# Nanobody variants against a winged helix-turn-helix protein

The target was a winged helix-turn-helix domain-containing protein from an Omnitrophica bacterium.

Target sequence: MITITEIGITAGEIWHYLDDHGSATLEQLAKKTGKSRELLLMSLGWLAREGHIMLDSAEAGYKAALSGR

Starting nanobody, numbered sequentially along the chain: QVQLVESGGGLVQAGGSLRLSCAVSGRTSSIAVMGWFRQAPGKEREFVAGIDWSGGSTYVADSAKGRFTISRDNAKNSVYLQMDSLKPEDTALYYCAASDGFVAFFIGKPDYGPYWGQGTQVTVSS

Structure prediction before any mutation:
Amino acid sequence: MITITEIGITAGEIWHYLDDHGSATLEQLAKKTGKSRELLLMSLGWLAREGHIMLDSAEAGYKAALSGR
Amino acid sequence: QVQLVESGGGLVQAGGSLRLSCAVSGRTSSIAVMGWFRQAPGKEREFVAGIDWSGGSTYVADSAKGRFTISRDNAKNSVYLQMDSLKPEDTALYYCAASDGFVAFFIGKPDYGPYWGQGTQVTVSS
Repeated sequence: MITITEIGITAGEIWHYLDDHGSATLEQLAKKTGKSRELLLMSLGWLAREGHIMLDSAEAGYKAALSGR
Repeated sequence: QVQLVESGGGLVQAGGSLRLSCAVSGRTSSIAVMGWFRQAPGKEREFVAGIDWSGGSTYVADSAKGRFTISRDNAKNSVYLQMDSLKPEDTALYYCAASDGFVAFFIGKPDYGPYWGQGTQVTVSS
């Protein structure tokens, strides 16, 4: 069961990964974090809603990068 | 525009307890989440615990689950971290943080997002 705490912590991990690497696909984030696709998408959505990242569609999923980069 | 003042740190033996306090002042109406981060020497600042300012829901890092409890007192505009069963690895500078965004709080970068206090040292001796 995915909790709000997990979403918040994962959002922070995603943000720091993007800060270090510039961008990431959903597959790259899953491999790095070991977290489920569902949790990653919830965290990515919240990050995007608050304006911290940009999300683009890719053929195999989503690609994220920090806003203003 | 928001000021945070931590207190309650100190030196304690392993297995002991401490209670940290964070007093909030200024323009608090936009705060969504408050809580605590910690930073040990040579490490990045890491999330410890958070609390929704309006709803009272709490968030606790896995390393602190069952040992640390976050709470608030709305009348005193204060947030508390009760730390029980302390371990030497809990030794760190503990920072109070307040953010107007949920995920912004968890990003936890000192120069990005939340308001920060000055920090209060917690030292756990073995």

Every structure and every change in binding described here came from computation, and none was measured.

## Tyr59 to Leu and Ala104 to Gln

We begin with a pair of swaps in the binder. Tyr59, in CDR2, lay against the target's Ile4 and Thr5, while Ala104, in CDR3, made a backbone hydrogen bond to the target's Glu50.

Predicted binding was stronger, and this variant became the working design. Leu59 touched Thr5, and Gln104 kept the backbone bond while also reaching the target's His52. That extra reach may have helped, but we cannot divide the credit between swaps made together.

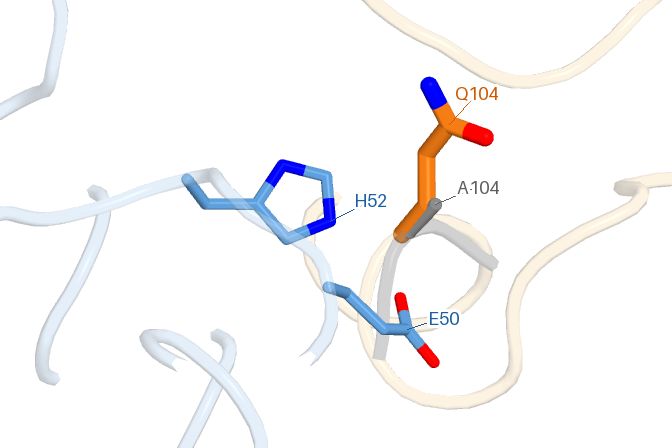
Ala104 to Gln beside the target's Glu50 and His52, with the old side chain gray, the new one orange and target residues blue. Throughout, dashed lines are the polar contacts of just the one model drawn; the text goes by what most predictions agree on, which may be fewer bonds.

## Gln104 to Ala and Tyr112 to Phe

The next variant put alanine back at 104, where glutamine had touched Glu50 and His52. It also removed the hydroxyl from CDR3's Tyr112, which rested on the target's Trp15 and His52 and hydrogen-bonded to that histidine.

It came out far behind in the prediction. Ala104 retained only the backbone bond, and Phe112 still touched His52 but lost the hydrogen bond and Trp15. Leu59 picked up the target's Ile4. Both swaps thinned the contacts around His52, which probably explained the drop.

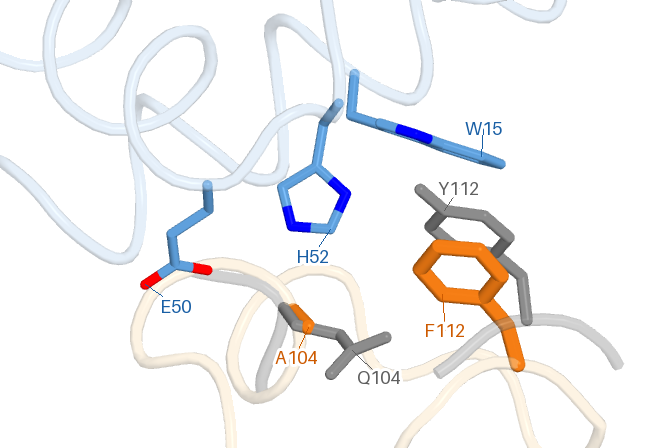
Tyr112 to Phe and Gln104 to Ala, with the target's Trp15, Glu50 and His52.

## Leu59 to Met and Val103 to Gly

Leu59 had been touching the target's Thr5. Val103, in CDR3, nestled among the target's Ala11, Trp46, Leu47 and Glu50, with a backbone hydrogen bond to the glutamate.

Predicted binding was much weaker, and the complex could not be placed reliably. Glycine would leave a largely hydrophobic pocket empty and loosen the loop, so I would suspect that swap first, although it was never tried alone.

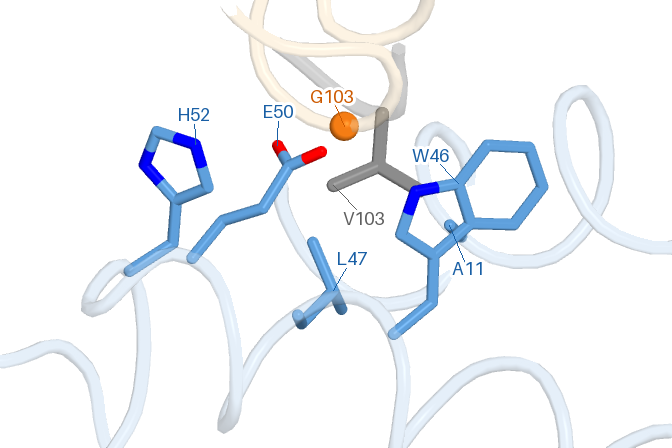
Val103 to Gly among the target's Ala11, Trp46, Leu47, Glu50 and His52.

## Gly101 to Lys

Now consider a single swap in CDR3, at a glycine that only grazed the target's Glu50.

This one came out ahead in the prediction, and Lys101 joined the working design. The lysine lay along Glu50 and hydrogen-bonded to its backbone, while the binder's Phe102 lost touch with the target's Gly8. A long side chain presumably made use of vacant surface, and its positive charge may have suited the acidic neighbor, though no salt bridge appeared.

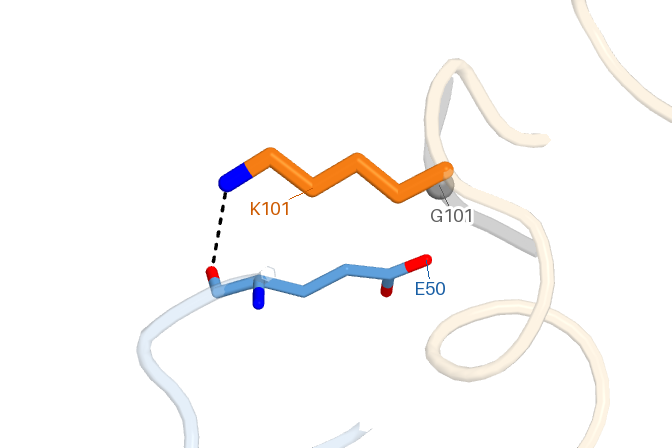
Gly101 to Lys next to the target's Glu50.

## Phe102 to Leu

One residue along, the binder's Phe102 leaned on the target's Ile4 and Trp46 and made a backbone hydrogen bond to Glu50.

With leucine there, predicted binding fell sharply. Leu102 touched Ile4 and Gly8 but lost Trp46 and the backbone bond. Lys101 also came away from Glu50, and Val103 from Leu47, although Leu59 gained the target's Ile9. The aromatic ring seemed to seat this whole stretch of loop in a way that a smaller hydrophobic group could not.

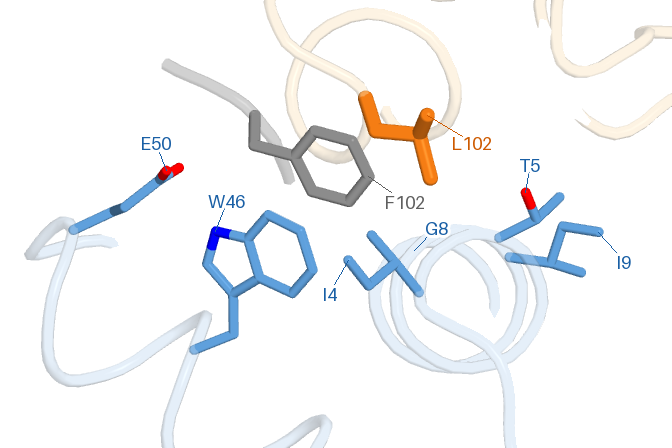
Phe102 to Leu, with the target's Ile4, Thr5, Gly8, Ile9, Trp46 and Glu50.

## Gln104 to Asn

What about shortening a side chain by one carbon? Gln104 had been resting against the target's His52, its backbone bonded to Glu50.

The shorter variant finished well behind in the prediction. Asn104 kept the backbone bond and even formed a hydrogen bond to His52. However, Tyr112 lost its own bond to that histidine, and Lys101 lost its bond to Glu50. Asparagine may have competed with the tyrosine, which reminds us to judge a new hydrogen bond alongside what it displaces.

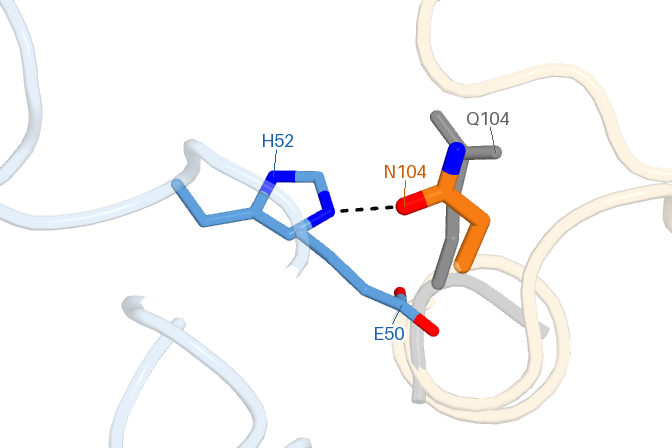
Gln104 to Asn near the target's Glu50 and His52.

## Phe102 to Asp and Gln104 to Arg

This variant placed two charges in CDR3. Phe102 had contacted the target's Ile4 and Trp46, Gln104 had contacted His52, and both had backbone bonds to Glu50.

The result was far weaker predicted binding, with no trustworthy arrangement of the two proteins. Aspartate would put a negative charge on a hydrophobic patch near a glutamate, and arginine might crowd His52. Either could have been responsible.

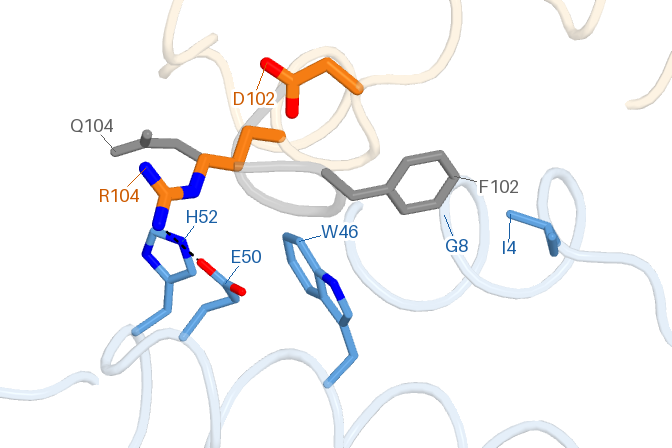
Phe102 to Asp and Gln104 to Arg, with the target's Ile4, Gly8, Trp46, Glu50 and His52.

## Ile107 to Thr

Further along CDR3, Ile107 sat against the rings of the target's Trp15 and His52, and its backbone hydrogen-bonded to His16.

Threonine left the design far behind in the prediction, and its position on the target became uncertain. It branches like isoleucine but is smaller and polar, so it probably offered those rings too little hydrophobic surface.

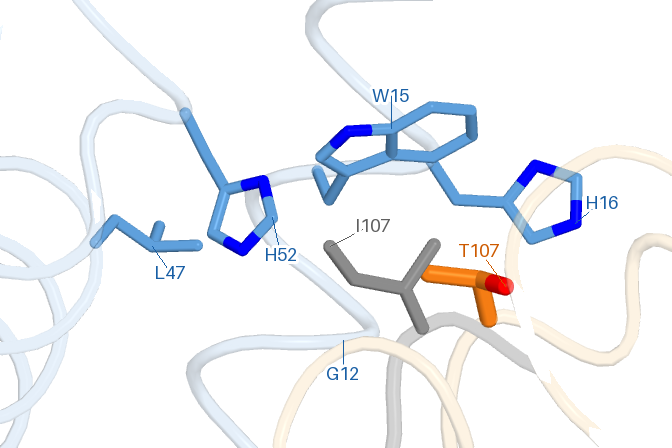
Ile107 to Thr amid the target's Gly12, Trp15, His16, Leu47 and His52.

## Leu59 to Gly

Back in CDR2, the next swap removed the side chain of Leu59, which in the working design now touched the target's Ile4 and Thr5.

Predicted binding grew stronger, so Gly59 was carried forward. The glycine only brushed Thr5 and Ile9, but the binder's Thr58 gained a backbone hydrogen bond to Thr5, and Phe102 regained Gly8. Lys101 lost its hydrogen bond to Glu50. Removing bulk perhaps let the CDR2 backbone settle closer to the target's first helix.

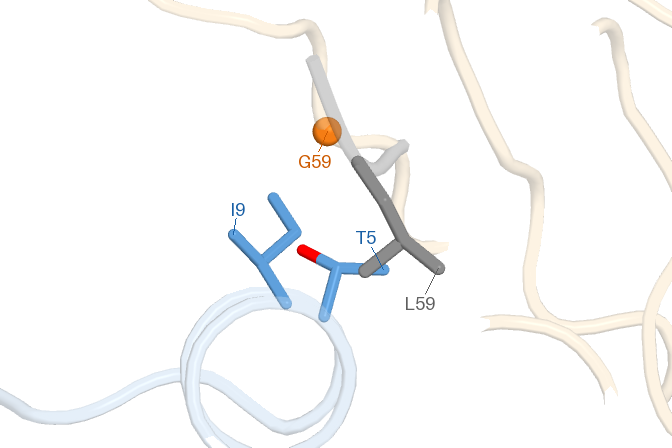
Leu59 to Gly by the target's Thr5 and Ile9, with the old binder laid onto the new pose.

## Ile107 to Met

We return to Ile107, with its contacts to the target's Trp15 and His52 and its backbone bond to His16. This time the replacement was hydrophobic but unbranched.

The variant came out behind in the prediction. Met107 preserved all those contacts, yet the binder's Tyr112 lost both Trp15 and His52, including its hydrogen bond. Taken with the threonine result, this suggested that the site needed both a hydrophobic side chain and a compact shape that accommodated the tyrosine.

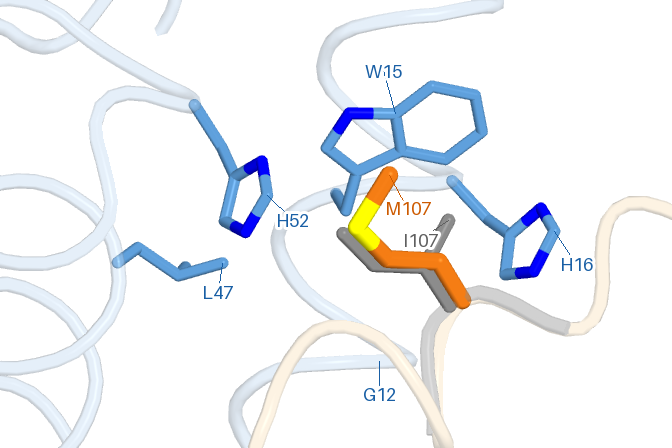
Ile107 to Met, with the target's Gly12, Trp15, His16, Leu47 and His52.

## Phe106 to Leu

Next door in CDR3, Phe106 covered the target's Gly8 and Ile9.

Predicted binding was much weaker with leucine, and no dependable binding geometry emerged. A glycine leaves an open patch on a helix where a flat ring can lie close, and branched leucine probably covered it poorly.

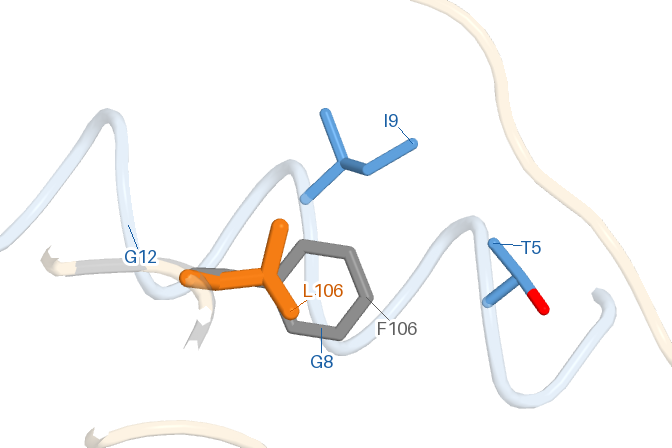
Phe106 to Leu facing the target's Thr5, Gly8, Ile9 and Gly12.

## Gln104 to Trp

Here a large aromatic group replaced Gln104, which had touched the target's His52 and bonded through its backbone to Glu50.

In the prediction, this variant trailed by a wide margin. Trp104 still touched His52, but the backbone bonds from positions 102 and 104 to Glu50 disappeared, as did the Lys101 contact. In CDR2, the bond to Thr5 shifted from Thr58 to Ser57. The bulky ring apparently pushed the loop off the glutamate.

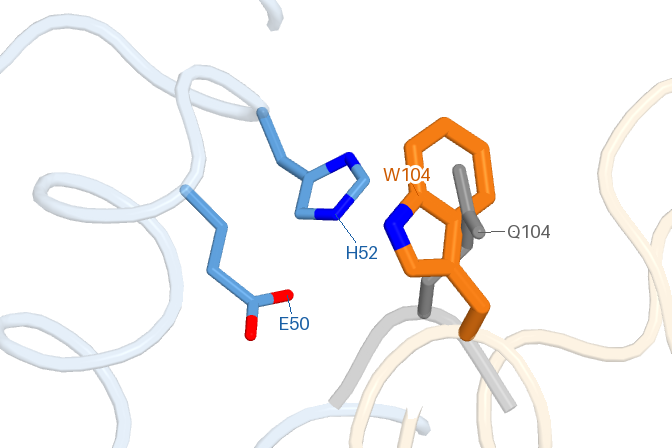
Gln104 to Trp alongside the target's Glu50 and His52.

## Lys101 to Glu and Val103 to Phe

This pair reversed a charge and enlarged a hydrophobic residue. Lys101 had lain along the target's Glu50, and Val103 had filled the pocket of Ala11, Trp46, Leu47 and Glu50.

Together they weakened predicted binding greatly. Glu101 made no lasting contact, and Phe103 touched Ile7, Gly8, Ala11 and Trp46, giving up Leu47 and Glu50. Residues 102, 103 and 104 all lost their backbone bonds to Glu50. Charge repulsion and an overfilled pocket were both plausible causes.

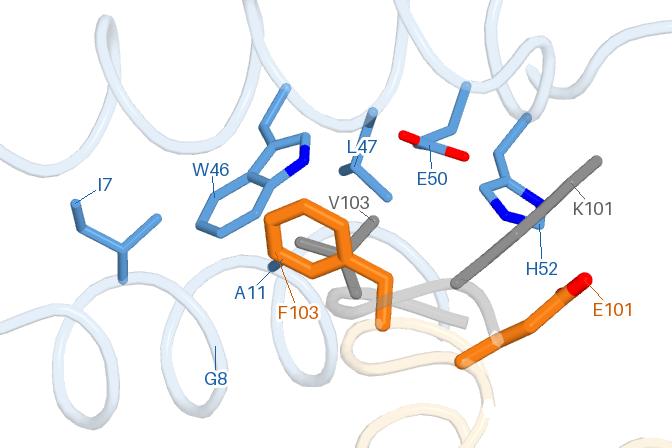
Val103 to Phe and Lys101 to Glu, with the target's Ile7, Gly8, Ala11, Trp46, Leu47, Glu50 and His52.

## Thr58 to Arg

In CDR2, Thr58 held the target's Thr5 through a backbone hydrogen bond.

Predicted binding was essentially unchanged, and the working design kept its threonine. Arg58 made the same bond, as we might expect when an interaction runs through the main chain.

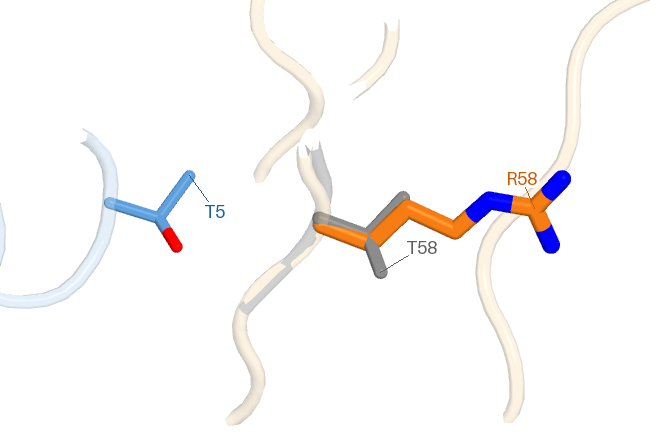
Thr58 to Arg near the target's Thr5.

## Phe106 to Asn

Another variant at Phe106 exchanged the ring over the target's Gly8 and Ile9 for a small polar amide.

It came out a long way behind in the prediction, without a reliable placement on the target. Since leucine had fared similarly, the likely problem was loss of the broad, flat ring, beyond any cost of added polarity.

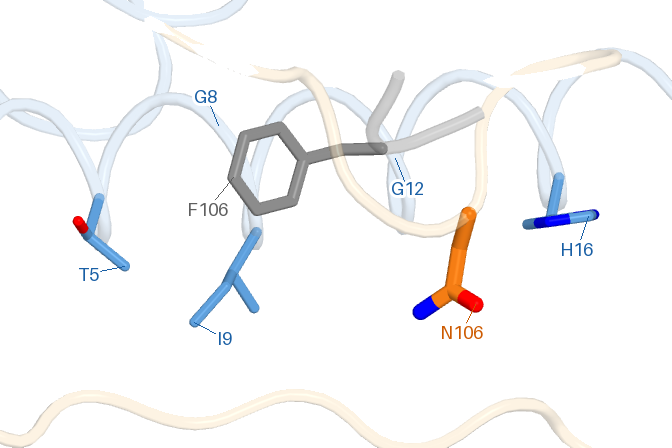
Phe106 to Asn, with the target's Thr5, Gly8, Ile9, Gly12 and His16.

## Asp52 to Asn and Lys109 to Ser

The binder's Asp52, in CDR2, touched the target's Ile4. Lys109, in CDR3, lay against Trp15, though its salt bridge to Asp19 in the starting design was no longer present.

Removing both charges gave weaker predicted binding. Asn52 had no consistent contact, while Ser109 still touched Trp15. Thr58 lost its bond to Thr5, and Lys101 regained its bond to Glu50. A loosened CDR2 might account for the decline, but neither swap was tested separately.

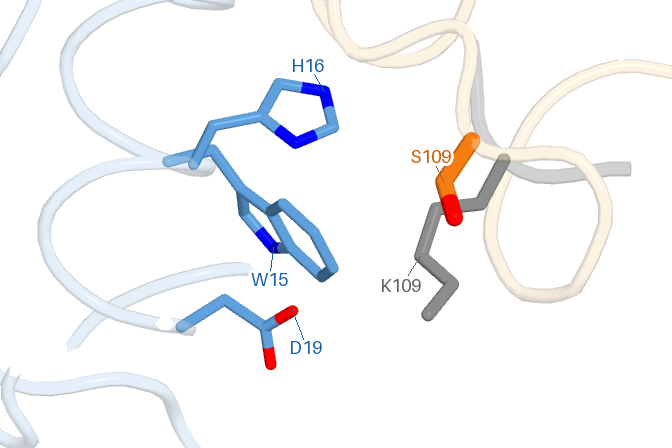
Lys109 to Ser near the target's Trp15, His16 and Asp19.

## The final design and what the target wants

The best design carried Tyr59 to Gly, reached by way of leucine, together with Gly101 to Lys and Ala104 to Gln. Its predicted binding was much stronger than that of the starting nanobody, and its interface was modelled with confidence.

Final sequence: QVQLVESGGGLVQAGGSLRLSCAVSGRTSSIAVMGWFRQAPGKEREFVAGIDWSGGSTGVADSAKGRFTISRDNAKNSVYLQMDSLKPEDTALYYCAASDKFVQFFIGKPDYGPYWGQGTQVTVSS

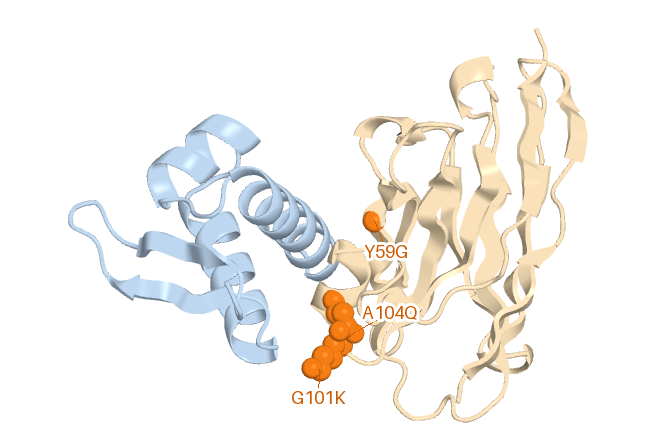
The whole final complex, with the target pale blue, the binder pale orange and the side chains that differ from the start as orange spheres.

So what did the predictions favor? Mostly, they favored a closely fitted CDR3, with the backbone of residues 102 to 104 bonded to the target's Glu50 and a lysine alongside at 101. They preferred aromatic rings at 102, against Trp46, and at 106, over Gly8 and Ile9. Valine appeared to suit the pocket at 103, although its replacements were tried only in pairs.

Around the target's Trp15 and His52, they favored glutamine at 104, isoleucine at 107 and probably tyrosine at 112. In CDR2 they favored glycine at 59, with a backbone bond to Thr5 from position 58, where either threonine or arginine served.

The predictions argued against shrinking either phenylalanine, putting a polar residue at 107, or using asparagine or tryptophan at 104. More tentatively, they discouraged acidic side chains near Glu50. Above all, they favored side chains that fitted the target while leaving their neighbors' contacts intact.